# Mutating a nanobody against a DUF7166 domain-containing protein

A tryptophan on one strand was the most distinctive residue of the site, a glutamate-rich patch of strands, loop and helix on a DUF7166 domain-containing protein. The binder was a 126-residue nanobody (VHH). All structures and binding changes were computed, not measured.

Target sequence: MEQEQKDVIQDIYTTLGTTVGDKATEYEHHFKEGHNEWTETVNREEHLQAMIEWAIQQIENNFDGVK

Starting nanobody: QVQLVESGGGSVQAGGSLRLSCAASGNISSIYLMGWFRQAPGKEREGVAALRTRSGRTYYADSVKGRFTVSLDNAKNTVYLQMNSLKPEDTALYYCAASRWYGADLFYEGGRVNYWGQGTQVTVSA

Predicted complex (target, then binder):
């Protein structure tokens, strides 16, 4: 396994671990669409969904044969 | 677990209007994105209009901006596409789409559609 791939796995592990422990009721998420940027306050359900999506995208973008 | 049923398609002359409806049923509580795609013969399916169900923020393809309006009736769990100033190039099979992906961009970053309708034909004659 290449070092870059190990770094990605570590990043996912640490980020999801932080997500499990960060038990708030509201979170701020940054969004961008074209040239527009905005922030939305999201609940924990939305936050967890977004973090899971982020992890999946890291795997797809950095490891062949997964997608 | 989610069914999407489109209606309202048909034939009109250029300059006319149509209103498409998409009724959603089933386990819809965590649908974050709803919208419309279209596919003309020999072309790839393309995004037309979409909205984020929680915030109401809407998105449009450049080719339909100012002519089409997407909206959601939460009481009926129905998304609409009001199509005005129709052109022959709007002729296509129009699909309702829904996604449980929260952070995905339905159009630009390979958005992730979980449920498709069967499609409704729109034909615009010159």
């Amino acid at each position: 396994m290449e070092q870059e791939q190990k770094d990605v796995i570590q990043d996912i592990y640490t980020t999801l671990g932080t997500t499990v422990g960060d038990k708030a009721t509201e979170y701020e998420h940054h969004f961008k669409e074209g040239h527009n940027e905005w922030t939305e306050t999201v609940n924990r359900e939305e936050h967890l969904q977004a973090m899971i999506e982020w992890a999946i995208q890291q795997i797809e973008n950095n490891f062949d044969g997964v997608k | 677990q989610v069914q999407l049923v489109e209606s309202g398609g048909g034939s009109v002359q250029a300059g006319g209007s149509l209103r498409l409806s998409c009724a959603a049923s089933g386990n819809i509580s965590s649908i974050y994105l709803m919208g419309w795609f279209r596919q003309a013969p020999g072309k790839e399916r393309e995004g037309v209009a979409a909205l984020r169900t929680r915030s109401g923020r809407t998105y449009y393809a450049d080719s339909v901006k100012g002519r089409f309006t997407v909206s959601l009736d939460n009481a009926k769990n129905t998304v609409y596409l009001q199509m005005n100033s129709l052109k022959p190039e709007d002729t296509a099979l129009y699909y309702c789409a829904a996604s449980r992906w929260y952070g995905a961009d339905l159009f630009y970053e390979g958005g992730r559609v979980n449920y498709w309708g069967q499609g409704t034909q729109v034909t615009v004659s010159a």

Residues were numbered sequentially along each chain, without an antibody scheme. Each round mutated the nanobody and compared it with the best design so far, the reference. The first reference had no reliable modelled pose.

## Round 1: p.Ser30Asp, p.Tyr32Leu, p.Arg57Glu

Two CDR1 residues and one in CDR2 were replaced, none with known contacts. Given these mutations, the binder was predicted to bind worse. No trustworthy pose emerged, although the added negative charge may have suited an acidic target poorly.

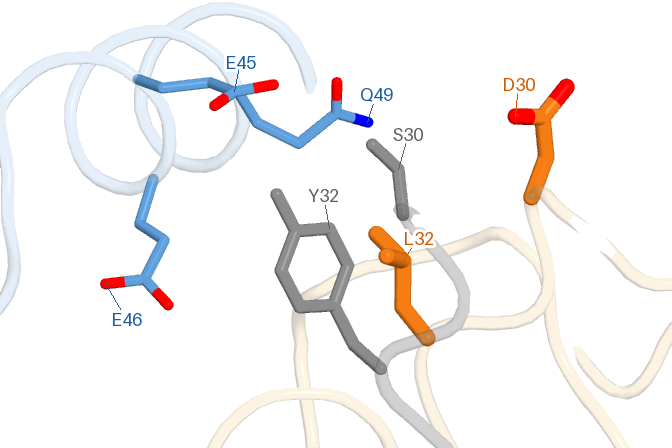
p.Tyr32Leu and p.Ser30Asp with target Glu45, Glu46 and Gln49 (old side chains gray, new ones orange, target residues blue). In every panel, a dashed line is a polar contact in that particular model; the discussion ignores those that don't recur across predictions.

## Round 2: p.Tyr102Val, p.Gly103Lys

Neighboring CDR3 residues, both without established partners, became valine and lysine. The computed outcome was a less stable complex. The pose remained uncertain, leaving no contacts to explain it.

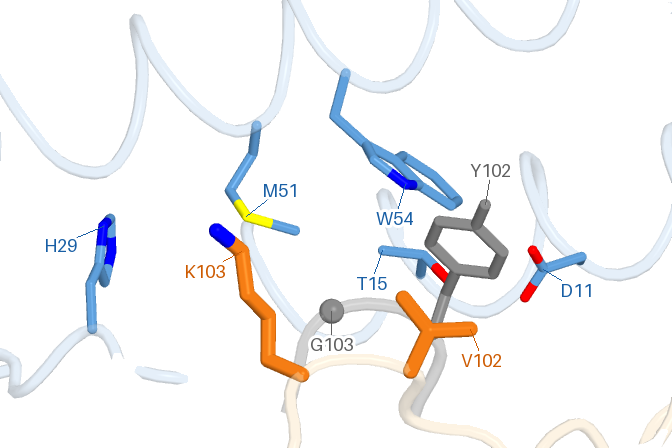
p.Tyr102Val and p.Gly103Lys with target His29, Met51 and Trp54, the old binder overlaid on the new pose.

## Round 3: p.Ser30His, p.Ala104Met, p.Arg112Pro

CDR1 gained a histidine, and CDR3 a methionine and a proline, at positions with undefined contacts. The variant's engagement with the target was predicted to fade. Without a dependable pose, the cause was unclear.

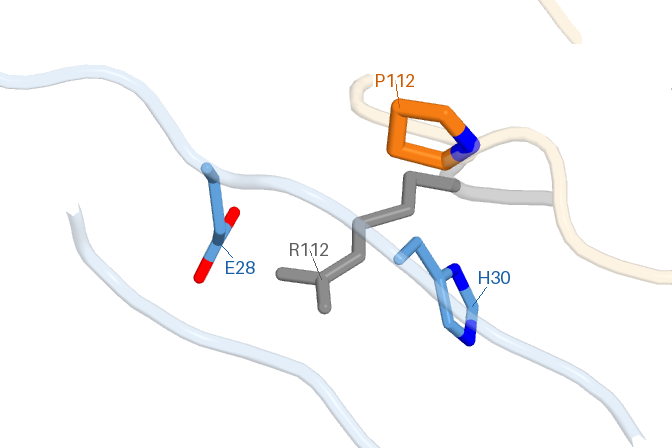
p.Arg112Pro with target Glu28 and His30, the old binder overlaid on the new pose.

## Round 4: p.Arg57Ser, p.Arg112Thr

Arginines in CDR2 and CDR3, their partners unknown, gave way to small hydroxyl-bearing residues. The swap was expected to leave a weaker binder. Its placement was still unresolved, but losing positive charge plausibly reduced attraction to the target.

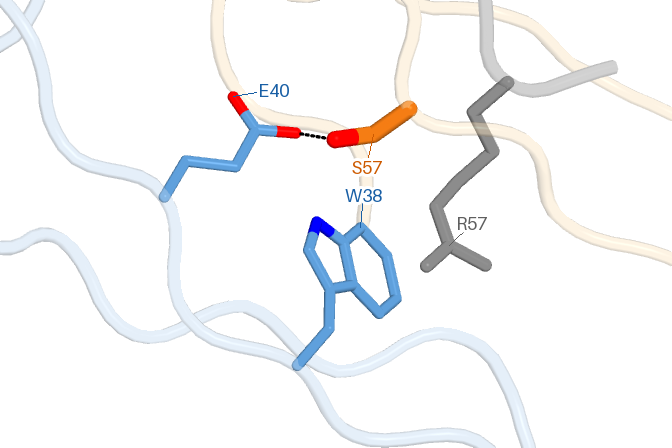
p.Arg57Ser with target Trp38 and Glu40.

## Round 5: p.Ser30Thr, p.Arg100His, p.Trp101Lys

A conservative CDR1 mutation accompanied replacement of two large CDR3 residues, again without known contacts. Predicted affinity went down. No reliable interface was available to explain why, and the starting nanobody remained the reference.

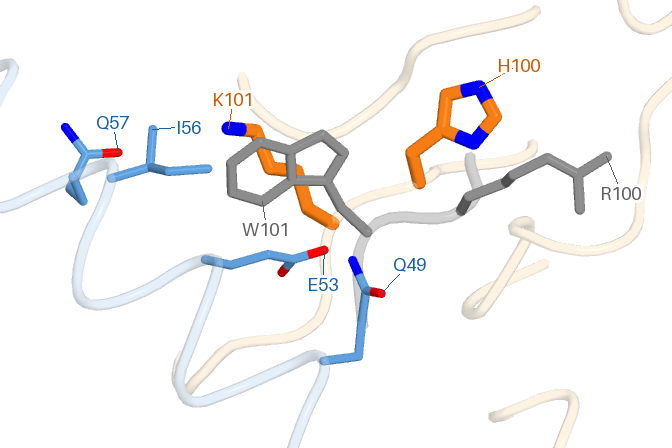
p.Trp101Lys and p.Arg100His with target Gln49, Glu53, Ile56 and Gln57.

## Round 6: p.Tyr59Asn, p.Gly103Asn

Asparagine replaced a CDR2 tyrosine and a CDR3 glycine, neither with defined partners. With this pair, the binder was predicted to bind far more tightly, and it became the reference.

A credible pose appeared. Binder Asn59 rested against target Glu33. Binder Asn103 lay on target Phe31 and hydrogen-bonded to the backbone of target His30, while its own backbone bonded to target Glu53. These short amides probably fitted the polar surface well, with Asn103 linking strand and helix, but their contributions were not separated.

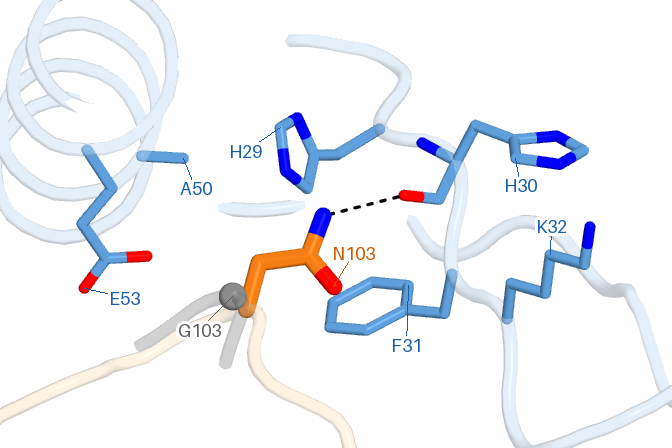
p.Gly103Asn with target His30, Phe31 and Glu53.

## Round 7: p.Arg54Ile, p.Arg57Asn, p.Arg100Lys

In CDR2, Arg54 had formed salt bridges with target Glu45 and Glu46, while Arg57 paired with target Glu33 and lay against target Trp38. In CDR3, Arg100 had a backbone hydrogen bond to target Gln49. Given all three mutations, the nanobody was predicted to bind better, and the variant was carried forward.

Binder Ile54 now contacted target Glu40, binder Asn57 stayed on target Trp38, and binder Lys100 only grazed target Gln49 and Glu53. Binder Arg52 traded its salt bridge with target Glu33 for packing against target Phe31 and Glu40. With so many charge pairs lost, the contacts did not readily explain the gain.

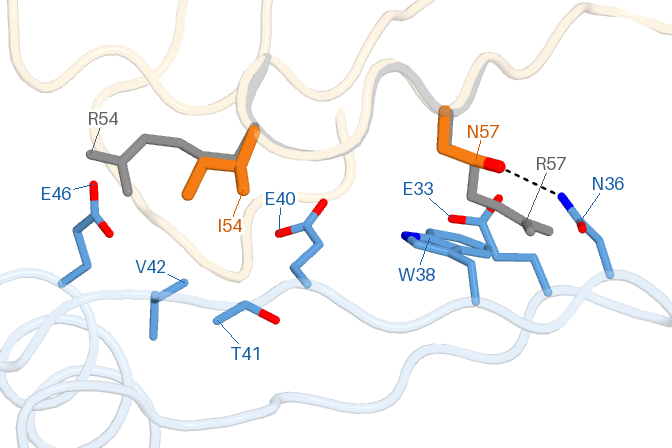
p.Arg54Ile and p.Arg57Asn with target Glu33, Trp38, Glu40 and Glu46, the old binder overlaid on the new pose.

## Round 8: p.Ile54Arg, p.Asn57Arg, p.Tyr102Ile

Two mutations restored the CDR2 arginines, replacing residues that touched target Glu40 and Trp38. The third replaced Tyr102 in CDR3, which had contacted target His29, Phe31, Val42 and Ala50 and hydrogen-bonded to target Glu40 and, through its backbone, Glu53. The computed outcome was a more stable complex, which became the reference.

The pose shifted. Binder Ile102 sat among target Phe31, Glu46, Gln49 and Ala50, keeping the backbone bond. Binder Arg54 regained both salt bridges, and binder Arg57 lay on target Trp38. Binder Arg52 paired with target Glu33 again, and binder Asn59 bonded to target Asn36. A compact hydrophobic side chain may have let CDR3 settle against the helix while the arginines reached the glutamates.

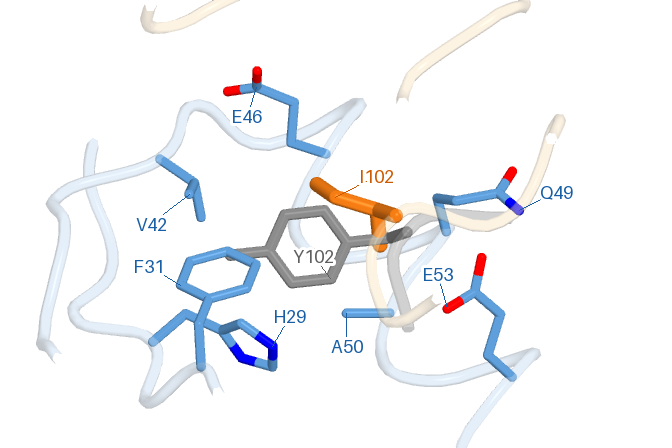
p.Tyr102Ile with target Phe31, Glu46, Gln49, Ala50 and Glu53.

## Round 9: p.Arg52Asp, p.Arg54Lys, p.Lys100Asp

Binder Arg52 had paired with target Glu33 and touched target Trp38, binder Arg54 had bridged target Glu45 and Glu46, and binder Lys100 had a backbone bond to target Gln49. The variant's predicted engagement fell sharply, and the reference stood. No reliable pose remained, probably because two charge reversals brought carboxylates toward an acidic surface.

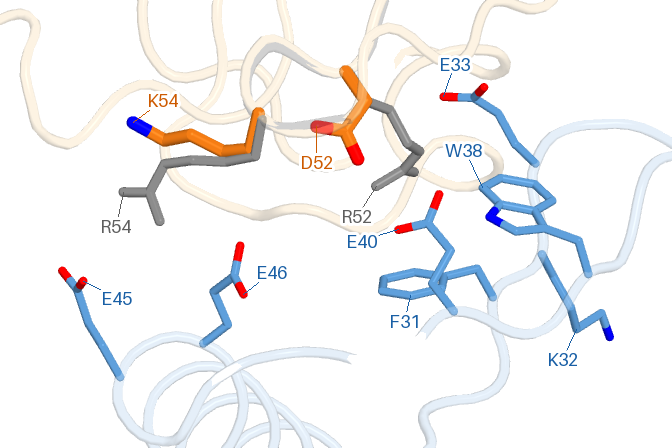
p.Arg52Asp and p.Arg54Lys with target Glu33, Trp38, Glu45 and Glu46, the variant overlaid on the earlier pose.

## Round 10: p.Arg57Lys, p.Asn59Tyr

In CDR2, Arg57 had rested on target Trp38, and Asn59 had hydrogen-bonded to target Glu33 and Asn36. Swapping in lysine and tyrosine was expected to leave a much weaker binder, so neither was kept.

Both new residues touched target Trp38, and binder Tyr59 also touched target Glu33, but the asparagine's bonds were gone. Binder Arg52 switched its salt bridge to target Glu40, and binder Asn103 lost a bond to target Glu53. The bulkier ring may have disturbed this polar network.

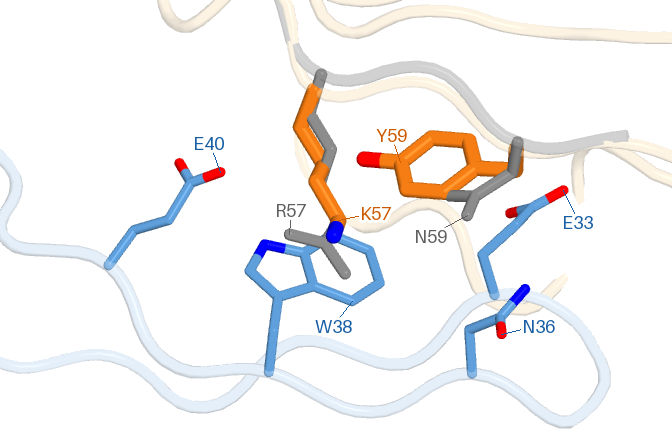
p.Asn59Tyr and p.Arg57Lys with target Glu33, Asn36, Trp38 and Glu40.

## Round 11: p.Asn59Tyr, p.Leu106Lys

The same replacement of Asn59, the partner of target Glu33 and Asn36, was combined with mutation of CDR3 Leu106, which had brushed target Glu33. Predicted affinity dropped steeply, leaving the reference unchanged.

Binder Tyr59 again packed without hydrogen bonding, and binder Lys106 found no stable partner. Binder Asn103 again lost a bond to target Glu53, and binder Asp105 released target Glu33 and Gly34. The repeated pattern implicated Tyr59, although it was never tested alone.

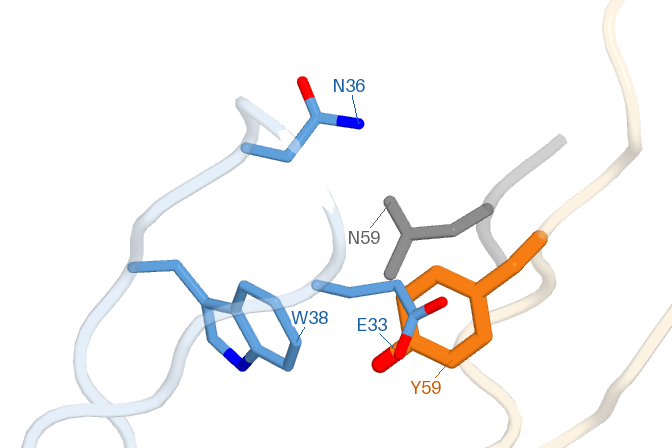
p.Asn59Tyr with target Glu33, Asn36 and Trp38.

## Round 12: p.Tyr32Asn, p.Leu106Tyr

In CDR1, Tyr32 had leaned on target Gln49, while CDR3 Leu106 lightly touched target Glu33. With these mutations, the binder was predicted to bind far less tightly and was set aside.

Neither new residue held a lasting contact. Binder Ile102 left target Ala50, and binder Asp105 lost its hold on the target loop, suggesting that CDR3 had loosened.

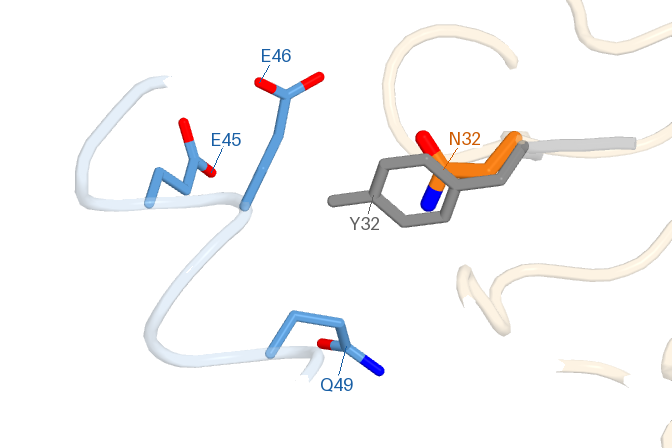
p.Tyr32Asn with target Glu45, Glu46 and Gln49.

## Round 13: p.Tyr32Pro, p.Ser55Gly, p.Phe107Tyr

Binder Tyr32 had contacted target Gln49, Ser55 in CDR2 had grazed target Glu40, and Phe107 in CDR3 had covered target Glu33 and Gly34. Given these mutations, the nanobody was predicted to bind far worse, and they were dropped.

None of the replacements kept a steady contact. Binder Arg54 lost target Glu45, and binder Asp105 sat near the like charge of target Glu33. Altered loop shapes or the added hydroxyl could have been responsible.

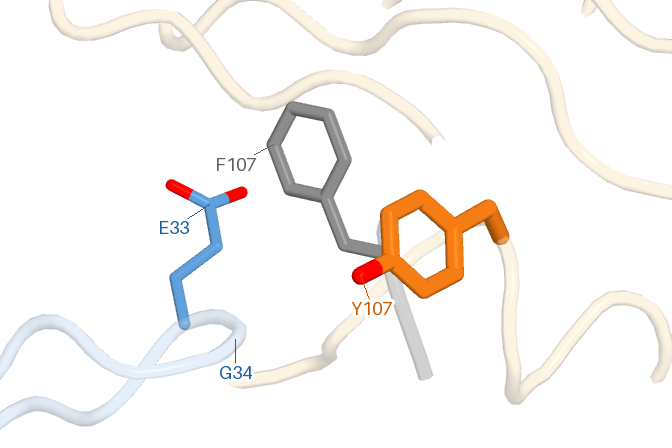
p.Phe107Tyr with target Glu33 and Gly34.

## Round 14: p.Tyr32Arg, p.Arg54Ile, p.Arg57Lys

The outgoing binder residues had engaged target Gln49 (Tyr32), Glu45 and Glu46 (Arg54), and Trp38 (Arg57). The computed outcome was a strongly destabilized complex, so the reference stood.

Binder Arg32 and Ile54 only skimmed target Glu45 and Glu46, respectively, while binder Lys57 stayed on target Trp38. Lost salt bridges may have contributed, but Ile54 had belonged to an improved design in round 7, so its effect probably depended on context.

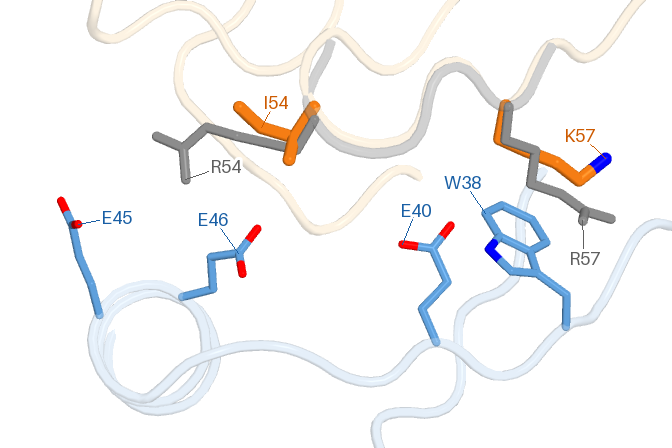
p.Arg54Ile and p.Arg57Lys with target Trp38, Glu40, Glu45 and Glu46.

## Round 15: p.Tyr32Lys, p.Ala50Val, p.Arg112Tyr

Binder Tyr32 had touched target Gln49, and the binder's Ala50, in CDR2, had brushed target Glu33. In CDR3, Arg112 had hydrogen-bonded to target Gln57 and paired with target Glu60. Predicted engagement faded markedly, and the variant was discarded. Its pose was unreliable, possibly because two anchors on the helix were removed together.

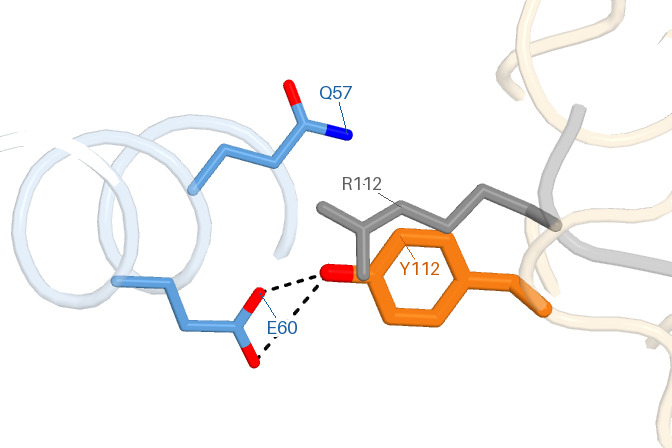
p.Arg112Tyr with target Gln57 and Glu60.

## Round 16: p.Tyr32Lys, p.Arg54His, p.Trp101His

All three original binder residues had faced the target helix: Tyr32 at Gln49, Arg54 at Glu45 and Glu46, and CDR3 Trp101 at Glu53 and Ile56. The swap was expected to leave a far weaker binder and was not adopted. No credible pose remained. Histidine, smaller and mostly neutral, probably replaced neither arginine's charge nor tryptophan's broad surface.

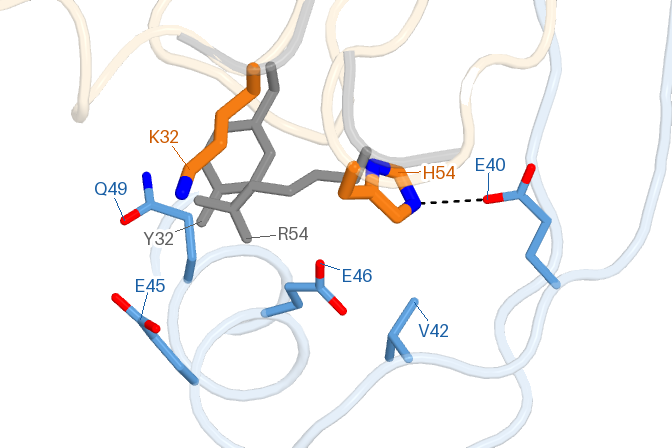
p.Arg54His and p.Tyr32Lys with target Glu45, Glu46 and Gln49.

## The resulting design

The round 8 design was the best overall, with a confidently modelled interface and far better predicted binding than the start. It carried p.Tyr59Asn, p.Arg100Lys, p.Tyr102Ile and p.Gly103Asn.

Final nanobody: QVQLVESGGGSVQAGGSLRLSCAASGNISSIYLMGWFRQAPGKEREGVAALRTRSGRTNYADSVKGRFTVSLDNAKNTVYLQMNSLKPEDTALYYCAASKWINADLFYEGGRVNYWGQGTQVTVSA

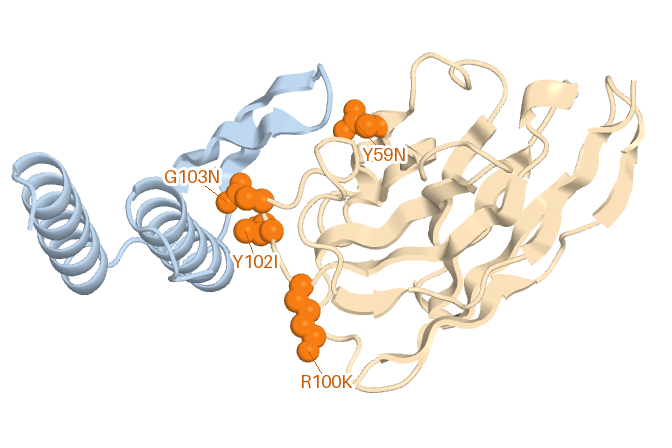
The final complex, with the target pale blue, the binder pale orange and side chains differing from the start as orange spheres.

## What the target wanted from a binder

The predictions favored positive charge placed opposite the target's glutamates: binder Arg52 at Glu33, Arg54 at Glu45 and Glu46, and Arg112 at Glu60. Binder Arg57 lay against target Trp38. Short amides suited binder positions 59 and 103, bonding to target Glu33 and Asn36 and to target Glu53, respectively.

Along the target helix, the favored design placed compact, hydrophobic Ile102 by Ala50 and the adjacent strand's Phe31, Trp101 over Glu53 and Ile56, and Tyr32 against Gln49. Binder Asp105 and Phe107 held the target loop around Gly34.

The predictions disfavored added acidic residues, a return to tyrosine at binder position 59, and replacement of binder Tyr32, Trp101 or Arg112. Because mutations always came in groups, these preferences remained inferences about individual positions.